The binder covered a stretch of tail tubular protein A where a tyrosine-rich strand offered both aromatic rings and an exposed backbone edge, flanked by loops bearing prolines, a phenylalanine and several acidic side chains.

The target sequence was: MMTDLEVCNWALRKIGEEPVETLEDNSSLALSCKAQLQPLHSSLLRRFDWSFATFCYYLSPLEQEDDGQWIYPLPRDCLRILKPQNPLLRGLMLYSSMEEFLALTFIKKVKIEDCDPLYCEVLACKLALEVCVQARENEGLKNSLIRDFEVAWDNAVLSSSKERQGEPIYYD

The starting design, an 80-residue helical minibinder, was: MRRSPEEILERFRRDYPQLSDPASMTIAEIAAFGRGIRDMYDVQLENPRLKRRYPSLEEREAFLAELLEVLAEEIRRRAR

Here is the predicted structure of the unmutated complex.
Amino acid sequence: MMTDLEVCNWALRKIGEEPVETLEDNSSLALSCKAQLQPLHSSLLRRFDWSFATFCYYLSPLEQEDDGQWIYPLPRDCLRILKPQNPLLRGLMLYSSMEEFLALTFIKKVKIEDCDPLYCEVLACKLALEVCVQARENEGLKNSLIRDFEVAWDNAVLSSSKERQGEPIYYD
Amino acid sequence: MRRSPEEILERFRRDYPQLSDPASMTIAEIAAFGRGIRDMYDVQLENPRLKRRYPSLEEREAFLAELLEVLAEEIRRRAR
Repeated sequence: MMTDLEVCNWALRKIGEEPVETLEDNSSLALSCKAQLQPLHSSLLRRFDWSFATFCYYLSPLEQEDDGQWIYPLPRDCLRILKPQNPLLRGLMLYSSMEEFLALTFIKKVKIEDCDPLYCEVLACKLALEVCVQARENEGLKNSLIRDFEVAWDNAVLSSSKERQGEPIYYD
Repeated sequence: MRRSPEEILERFRRDYPQLSDPASMTIAEIAAFGRGIRDMYDVQLENPRLKRRYPSLEEREAFLAELLEVLAEEIRRRAR
């Protein structure tokens, strides 16, 4: 389990920079990490069906439209729906012809400290690539960071796939 | 005050008809239902179906609090 700051400092170490004491620092590196961490986190969470980020809620309908469709609210931190397949969506609402509790399986934007450590390495590698100024002028460093990301990605995906084959029920 | 779980559930089924009978649900389903209500609590407080039965905000808060407590108690009962 890692904090936002620890992931940022891991990325800084990978590019040979000194750690920062807080993300509220006005240094260029702290500002870059702060600006990019959460967008990259959301992007990476959307790219794979991560076991640690997969949740199931049973949704209660709010009301029925004139055409007979029932309306269900989506969680604000829902990044991607896994089930039902091909959901009928409008904004933050899901529509269904059946008035029943709707089982929504989805990728939730979990806090970084609730993520699998192997995923946190993926995030740190991606952040390192995005904040590294030297990589634009140093092909060796850039290629090393890309390879670190690819290895971390493969390890995290393999680990999450094995966990999904086991018990898919997750605590909130 | 000191209502049995069965009395509370009957009241909730009458007043919140999309609720399945918790006795027929698995622990995982009950937990998933509770999580959905808690995560979207403000949305459920303004549910038009609930507002028709309980026009005041205080009544709707009391209803949802009782429902969540019944669900939590059922989970504890089965986990004993």

All structures and binding effects described here were predicted, and none should be taken as an experimental finding.

The binder's second helix lay along target Tyr57 and Tyr58. The loop before it reached target Pro61 and Phe101, while the segment after it covered target Leu62 and Pro73. Each mutant was built on the best design so far, the incumbent, and compared with it.

The binder bearing A32G was predicted to stick to the target less well than the incumbent. Binder Ala32, in helix 2, had rested against target Tyr57 and Tyr58 and shared a backbone hydrogen bond with Tyr58. The mutant could not be placed reliably. Glycine removes a methyl group and loosens a helix, either of which may have mattered in this background.

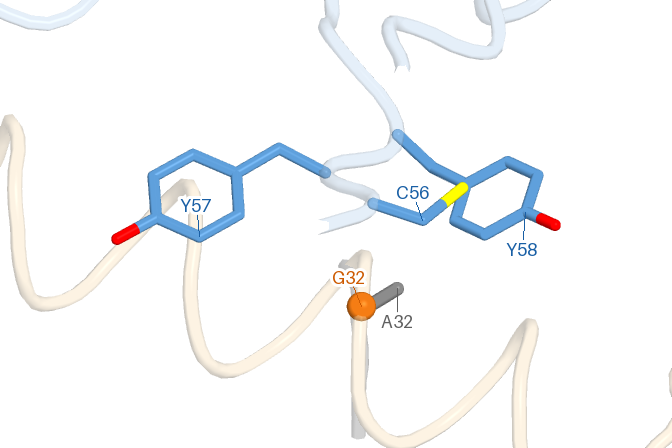
A32G beside target Cys56, Tyr57 and Tyr58, with the old side chain gray, the new one orange and target residues blue. In every panel, a dashed line is a polar contact in that particular model; the description keeps to bonds found in a majority of the models.

E29F+P48I seemed to diminish the predicted affinity. Binder Glu29, in helix 2, had hydrogen-bonded to target Tyr58, and binder Pro48, in helix 4, had leaned on target Leu62. No convincing complex emerged. Phenylalanine cannot make that hydrogen bond and isoleucine lacks proline's rigidity, so either could have been responsible.

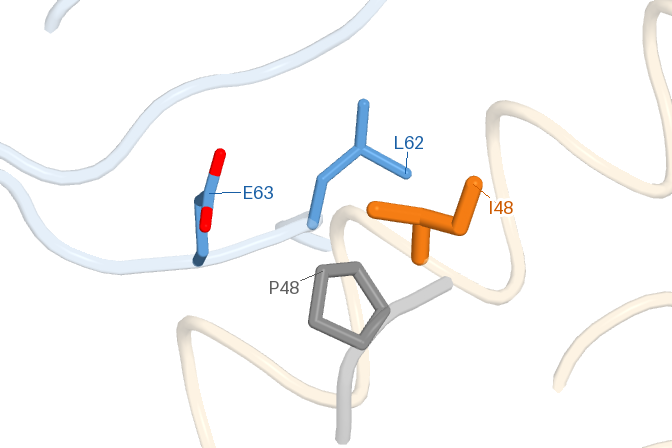
P48I overlaid on the earlier pose, near target Leu62 and Glu63.

The computed affinity of E29K+A32I, set against the incumbent, came out behind. Both binder positions had touched target Tyr58, and the mutant had no dependable placement. Reversing one charge while adding a branched side chain where the backbones met plausibly disturbed the fit.

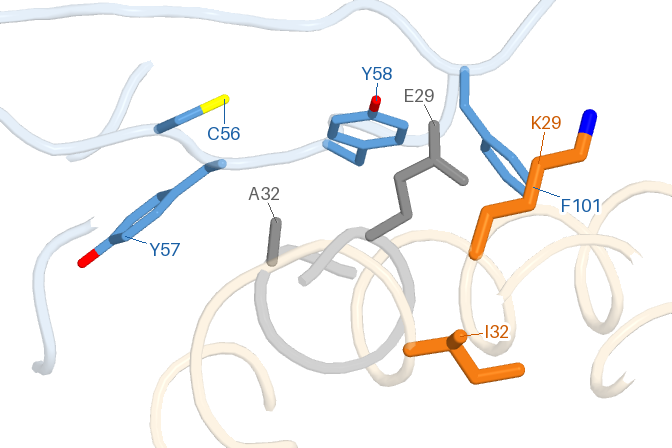
E29K+A32I overlaid on the earlier pose, with target Tyr57, Tyr58 and Phe101.

Between the incumbent and A32G+R35M, the better predicted binder was the mutant, which became the incumbent. Binder Gly32 kept the backbone bond to target Tyr58. A turn further on, binder Arg35 had hydrogen-bonded to the backbone of target Cys56; methionine gave that up but lay against target Phe55 as well as Tyr57. Binder Asp39 gained a salt bridge to target Lys108, while binder Met40 left target Leu59. Since A32G alone had hurt, R35M evidently made the difference, perhaps because a flexible nonpolar chain suited those rings. Whether glycine helped alongside it remained untested.

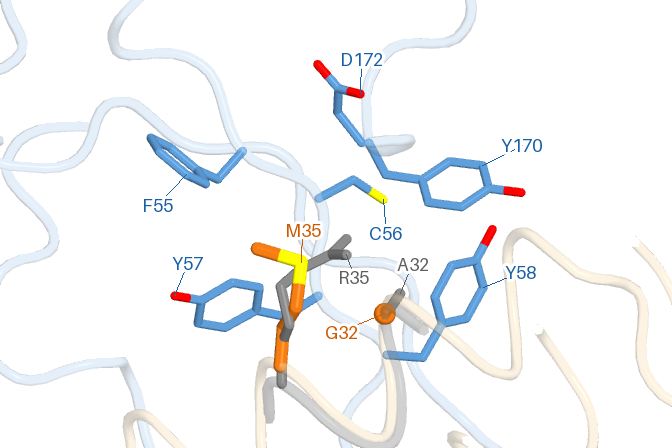
A32G+R35M with target Phe55, Cys56, Tyr57 and Tyr58.

The binder bearing E29R+G36S was modelled as holding the target far less well than the incumbent. In helix 2, binder Glu29 had contacted target Tyr58, and binder Gly36 had only grazed target Tyr57. With no trustworthy pose for the mutant, the charge reversal and crowding by serine both remained suspects.

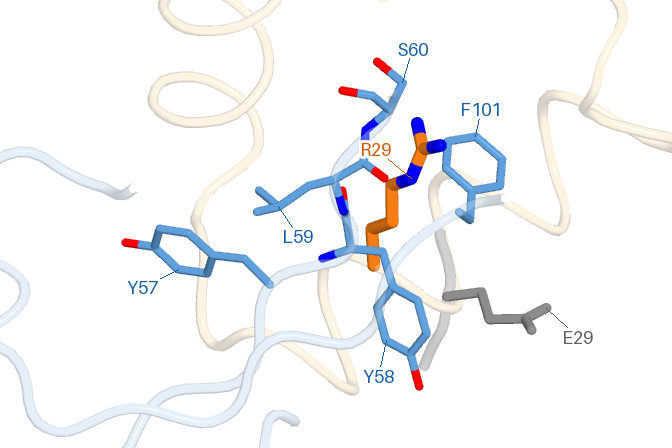
E29R overlaid on the earlier pose, near target Tyr57, Tyr58 and Phe101.

Q18L+E73A appeared to enhance the predicted affinity greatly, and both substitutions were kept. In the binder loop, Gln18 had touched target Pro61 and Glu99; leucine retained both and added Glu100. Binder Glu29 also reached target Phe101, and binder Pro48 reached target Glu63. Leucine may have suited the proline ring and the glutamates' aliphatic stems. Binder position 73, in helix 5, made no lasting contact before or after, though an indirect contribution could not be excluded.

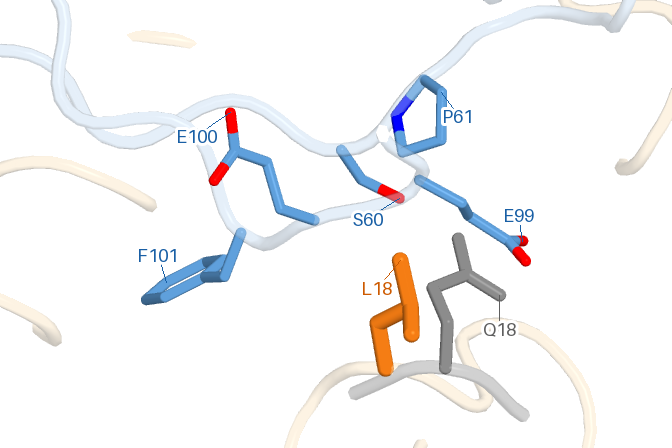
Q18L among target Pro61, Glu99, Glu100 and Phe101.

Set against the incumbent, the modelled affinity of L18Y+A28I fell far behind. Binder Tyr18 kept target Glu99 but lost Pro61 and Glu100. In helix 2, binder Ala28 had brushed target Tyr58 and Tyr170, whereas isoleucine met Pro168, and binder Glu29 lost target Phe101. Extra bulk at either site may have shifted the binder.

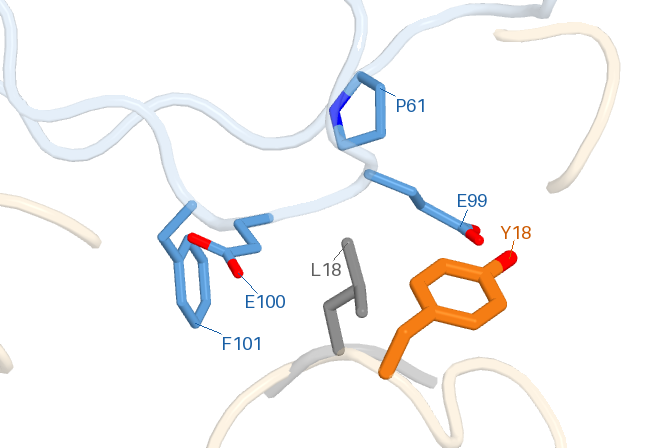
L18Y with target Pro61, Glu99, Glu100 and Phe101.

Of the incumbent and F33V+R52Y, the better predicted binder was the incumbent, by a wide margin. Binder Phe33, in helix 2, had nestled against target Tyr58 and Phe101, and binder Arg52, in helix 4, had formed a salt bridge with target Glu63. The mutant found no secure position, conceivably because valine was too short for the aromatic cluster or because tyrosine lacked the charge.

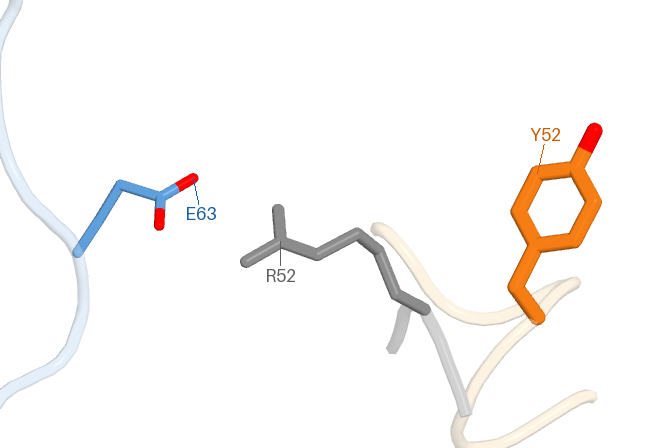
R52Y overlaid on the earlier pose, opposite target Glu63.

The binder bearing L18F+R49F was expected to stick far more weakly than the incumbent. Binder Phe18 retained only target Pro61. Binder Arg49, in helix 4, had touched target Leu62, hydrogen-bonded to the Pro61 backbone and paired with Glu99; phenylalanine instead lay against Leu62, Glu63 and Trp70. Binder Asn47 picked up the backbone bond, but binder Glu29 and Pro48 lost target Phe101 and Glu63, respectively. The new packing apparently did not repay these losses.

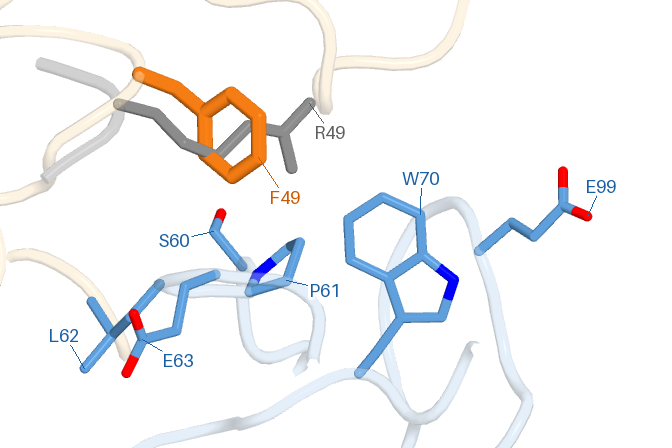
R49F with target Pro61, Leu62, Glu63, Trp70 and Glu99.

E29R+D42I seemed to diminish the computed affinity sharply. Binder Glu29 had lain against target Tyr58 and Phe101, while binder Asp42, in helix 3, had no persistent partner. The mutant's placement was uncertain. This second setback with Arg29 cast suspicion on it, although it was never tested alone.

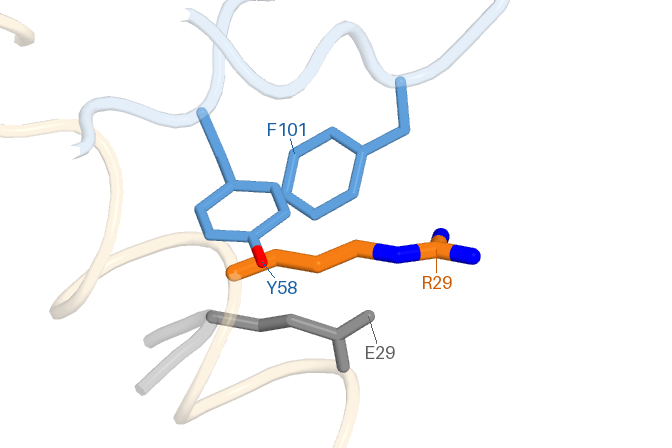
E29R overlaid on the earlier pose, beside target Tyr58 and Phe101.

The predicted affinity of A28E came out behind the incumbent's. Binder Ala28 had skimmed target Tyr58 and Tyr170, and glutamate skimmed only Tyr58. Target Phe101 gained binder Leu18 but lost binder Met25. These small changes did not clearly explain the result.

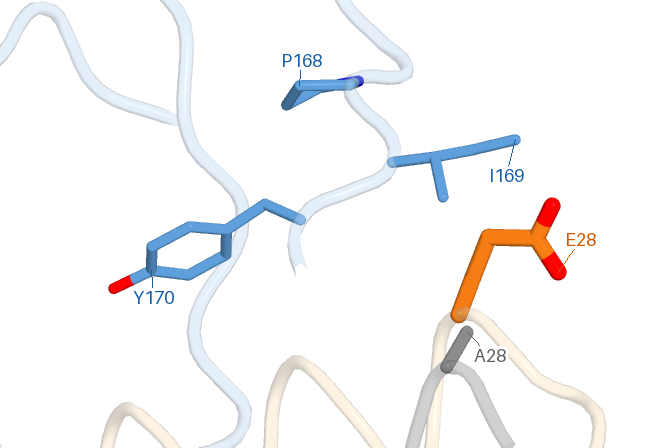
A28E near target Pro168, Ile169 and Tyr170.

Between F33Y+R38I and the incumbent, the stronger modelled binder was the incumbent. Binder Tyr33 still met target Tyr58 and Phe101, but replacing binder Arg38, in helix 2, removed a salt bridge to target Asp172 and supplied no stable contact. Binder Met25 and Glu29 both left target Phe101, while binder Asn47 gained a hydrogen bond to the backbone of target Pro61. Either the lost charge or the added hydroxyl could have been costly.

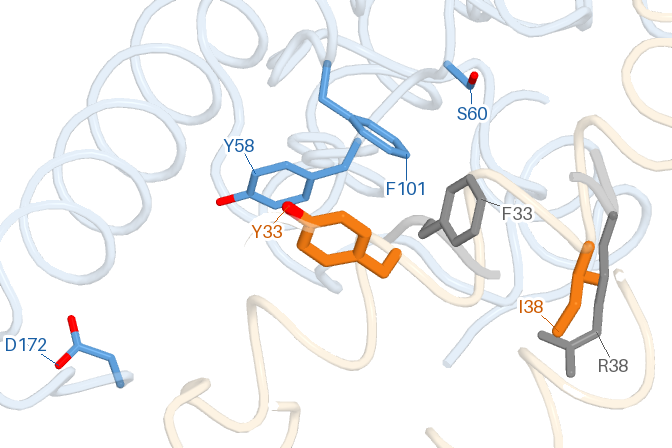
F33Y+R38I with target Tyr58, Phe101 and Asp172.

The binder bearing R49E was predicted to hold the target far worse than the incumbent. Binder Arg49 had bonded to the backbone of target Pro61 and paired with Glu99, and the mutant yielded no reliable complex. Glutamate could serve neither role and was probably repelled by target Glu99 and Glu63.

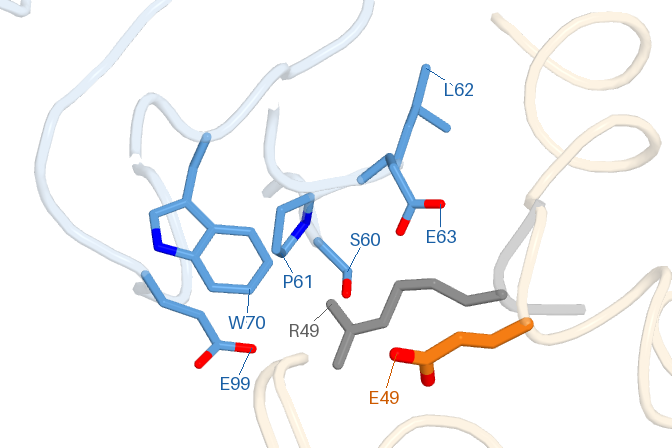
R49E overlaid on the earlier pose, with target Pro61, Glu63 and Glu99.

L18A+S20P seemed to enhance the modelled affinity, and both were carried forward. Binder Ala18 kept target Glu99 and Glu100 but released Pro61. In the same loop, binder Ser20 had lacked a regular partner, whereas proline settled against target Phe101. Proline packs well on aromatic rings and may have stiffened the loop, but the two substitutions were not separated.

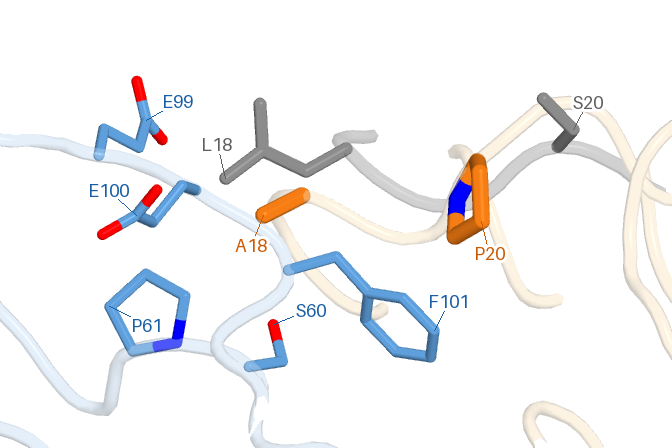
L18A+S20P with target Pro61, Glu99, Glu100 and Phe101.

The computed affinity of P17L, set against the incumbent, came out ahead, so this mutant took over. Binder Leu17 preserved the loop's backbone hydrogen bond to target Ser60 and added packing against target Pro61 and Trp70. The longer side chain presumably buried nonpolar surface that proline could not reach.

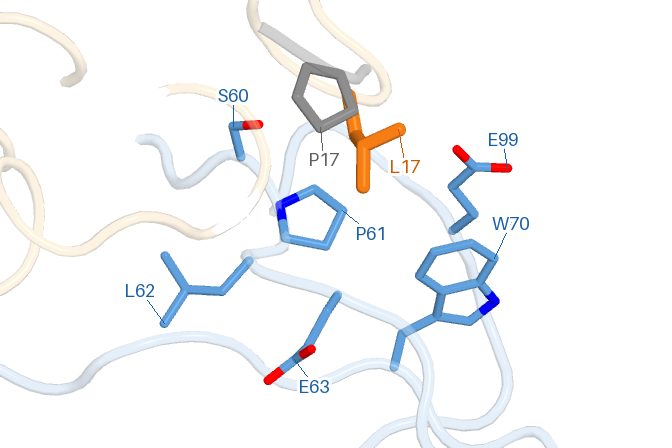
P17L beside target Ser60, Pro61 and Trp70.

Of the incumbent and L17D+V43L, the better predicted binder was by far the incumbent. Binder Asp17 lost target Ser60, Pro61 and Trp70 and merely brushed Glu100, while its neighbors Tyr16 and Ala18 also lost their packing. In helix 3, binder Leu43 kept valine's contact with target Pro73 but not Leu62. An acid beside a nonpolar patch rimmed with glutamates may have dislodged the loop, though V43L could have shared the blame.

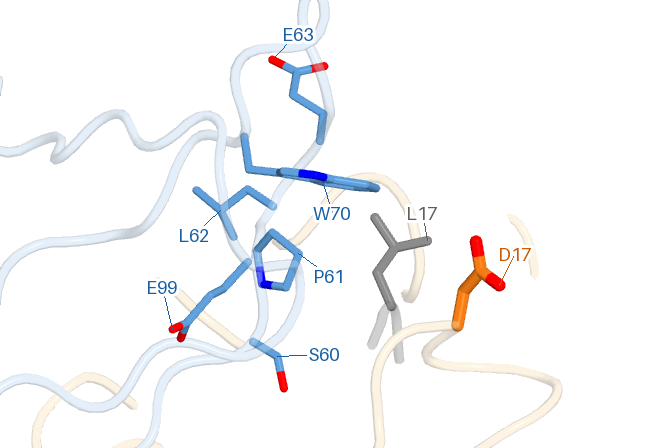
L17D with target Ser60, Pro61, Trp70 and Glu99.

The best design overall therefore carried P17L+Q18A+S20P+A32G+R35M+E73A. It was predicted to bind far better than the starting design, with a confidently modelled interface.

Its sequence was: MRRSPEEILERFRRDYLALPDPASMTIAEIAGFGMGIRDMYDVQLENPRLKRRYPSLEEREAFLAELLEVLAAEIRRRAR

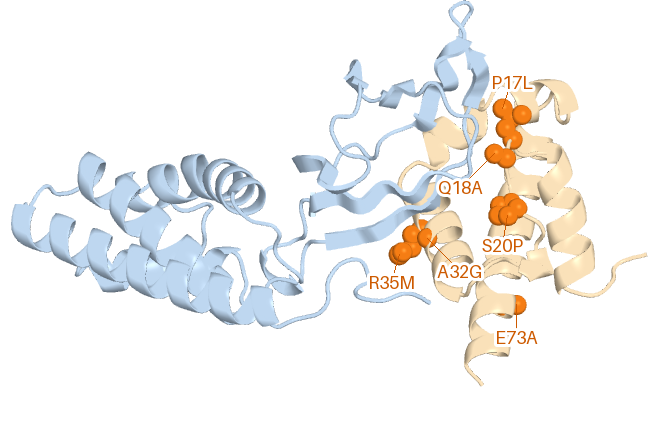
The final complex, with the target pale blue, the binder pale orange and side chains that differ from the start as orange spheres.

Taken together, the predictions favored a largely nonpolar binder loop, with Leu17 on target Pro61 and Trp70, an aliphatic residue at binder position 18, and binder Leu19, Pro20 and Met25 around target Phe101. In helix 2 they favored Glu29 and Phe33 at the target's aromatic cluster, a small residue at 32 where the backbone bonded to target Tyr58, and Met35 and Asp39 against target Tyr57; Gly32 was favored only together with Met35. Binder Met40 and Val43 supplied nonpolar cover for target Pro73.

The predictions also favored keeping binder Arg49 and, less certainly, Arg38 and Arg52 near the target's acidic residues, although their salt bridges were not among the final contacts. The clearest things to avoid were acids at binder positions 49 and 28. Paired substitutions also argued, more tentatively, against an acid at 17, aromatic rings at 18, a positive charge at 29 and branched bulk at 28 or 32.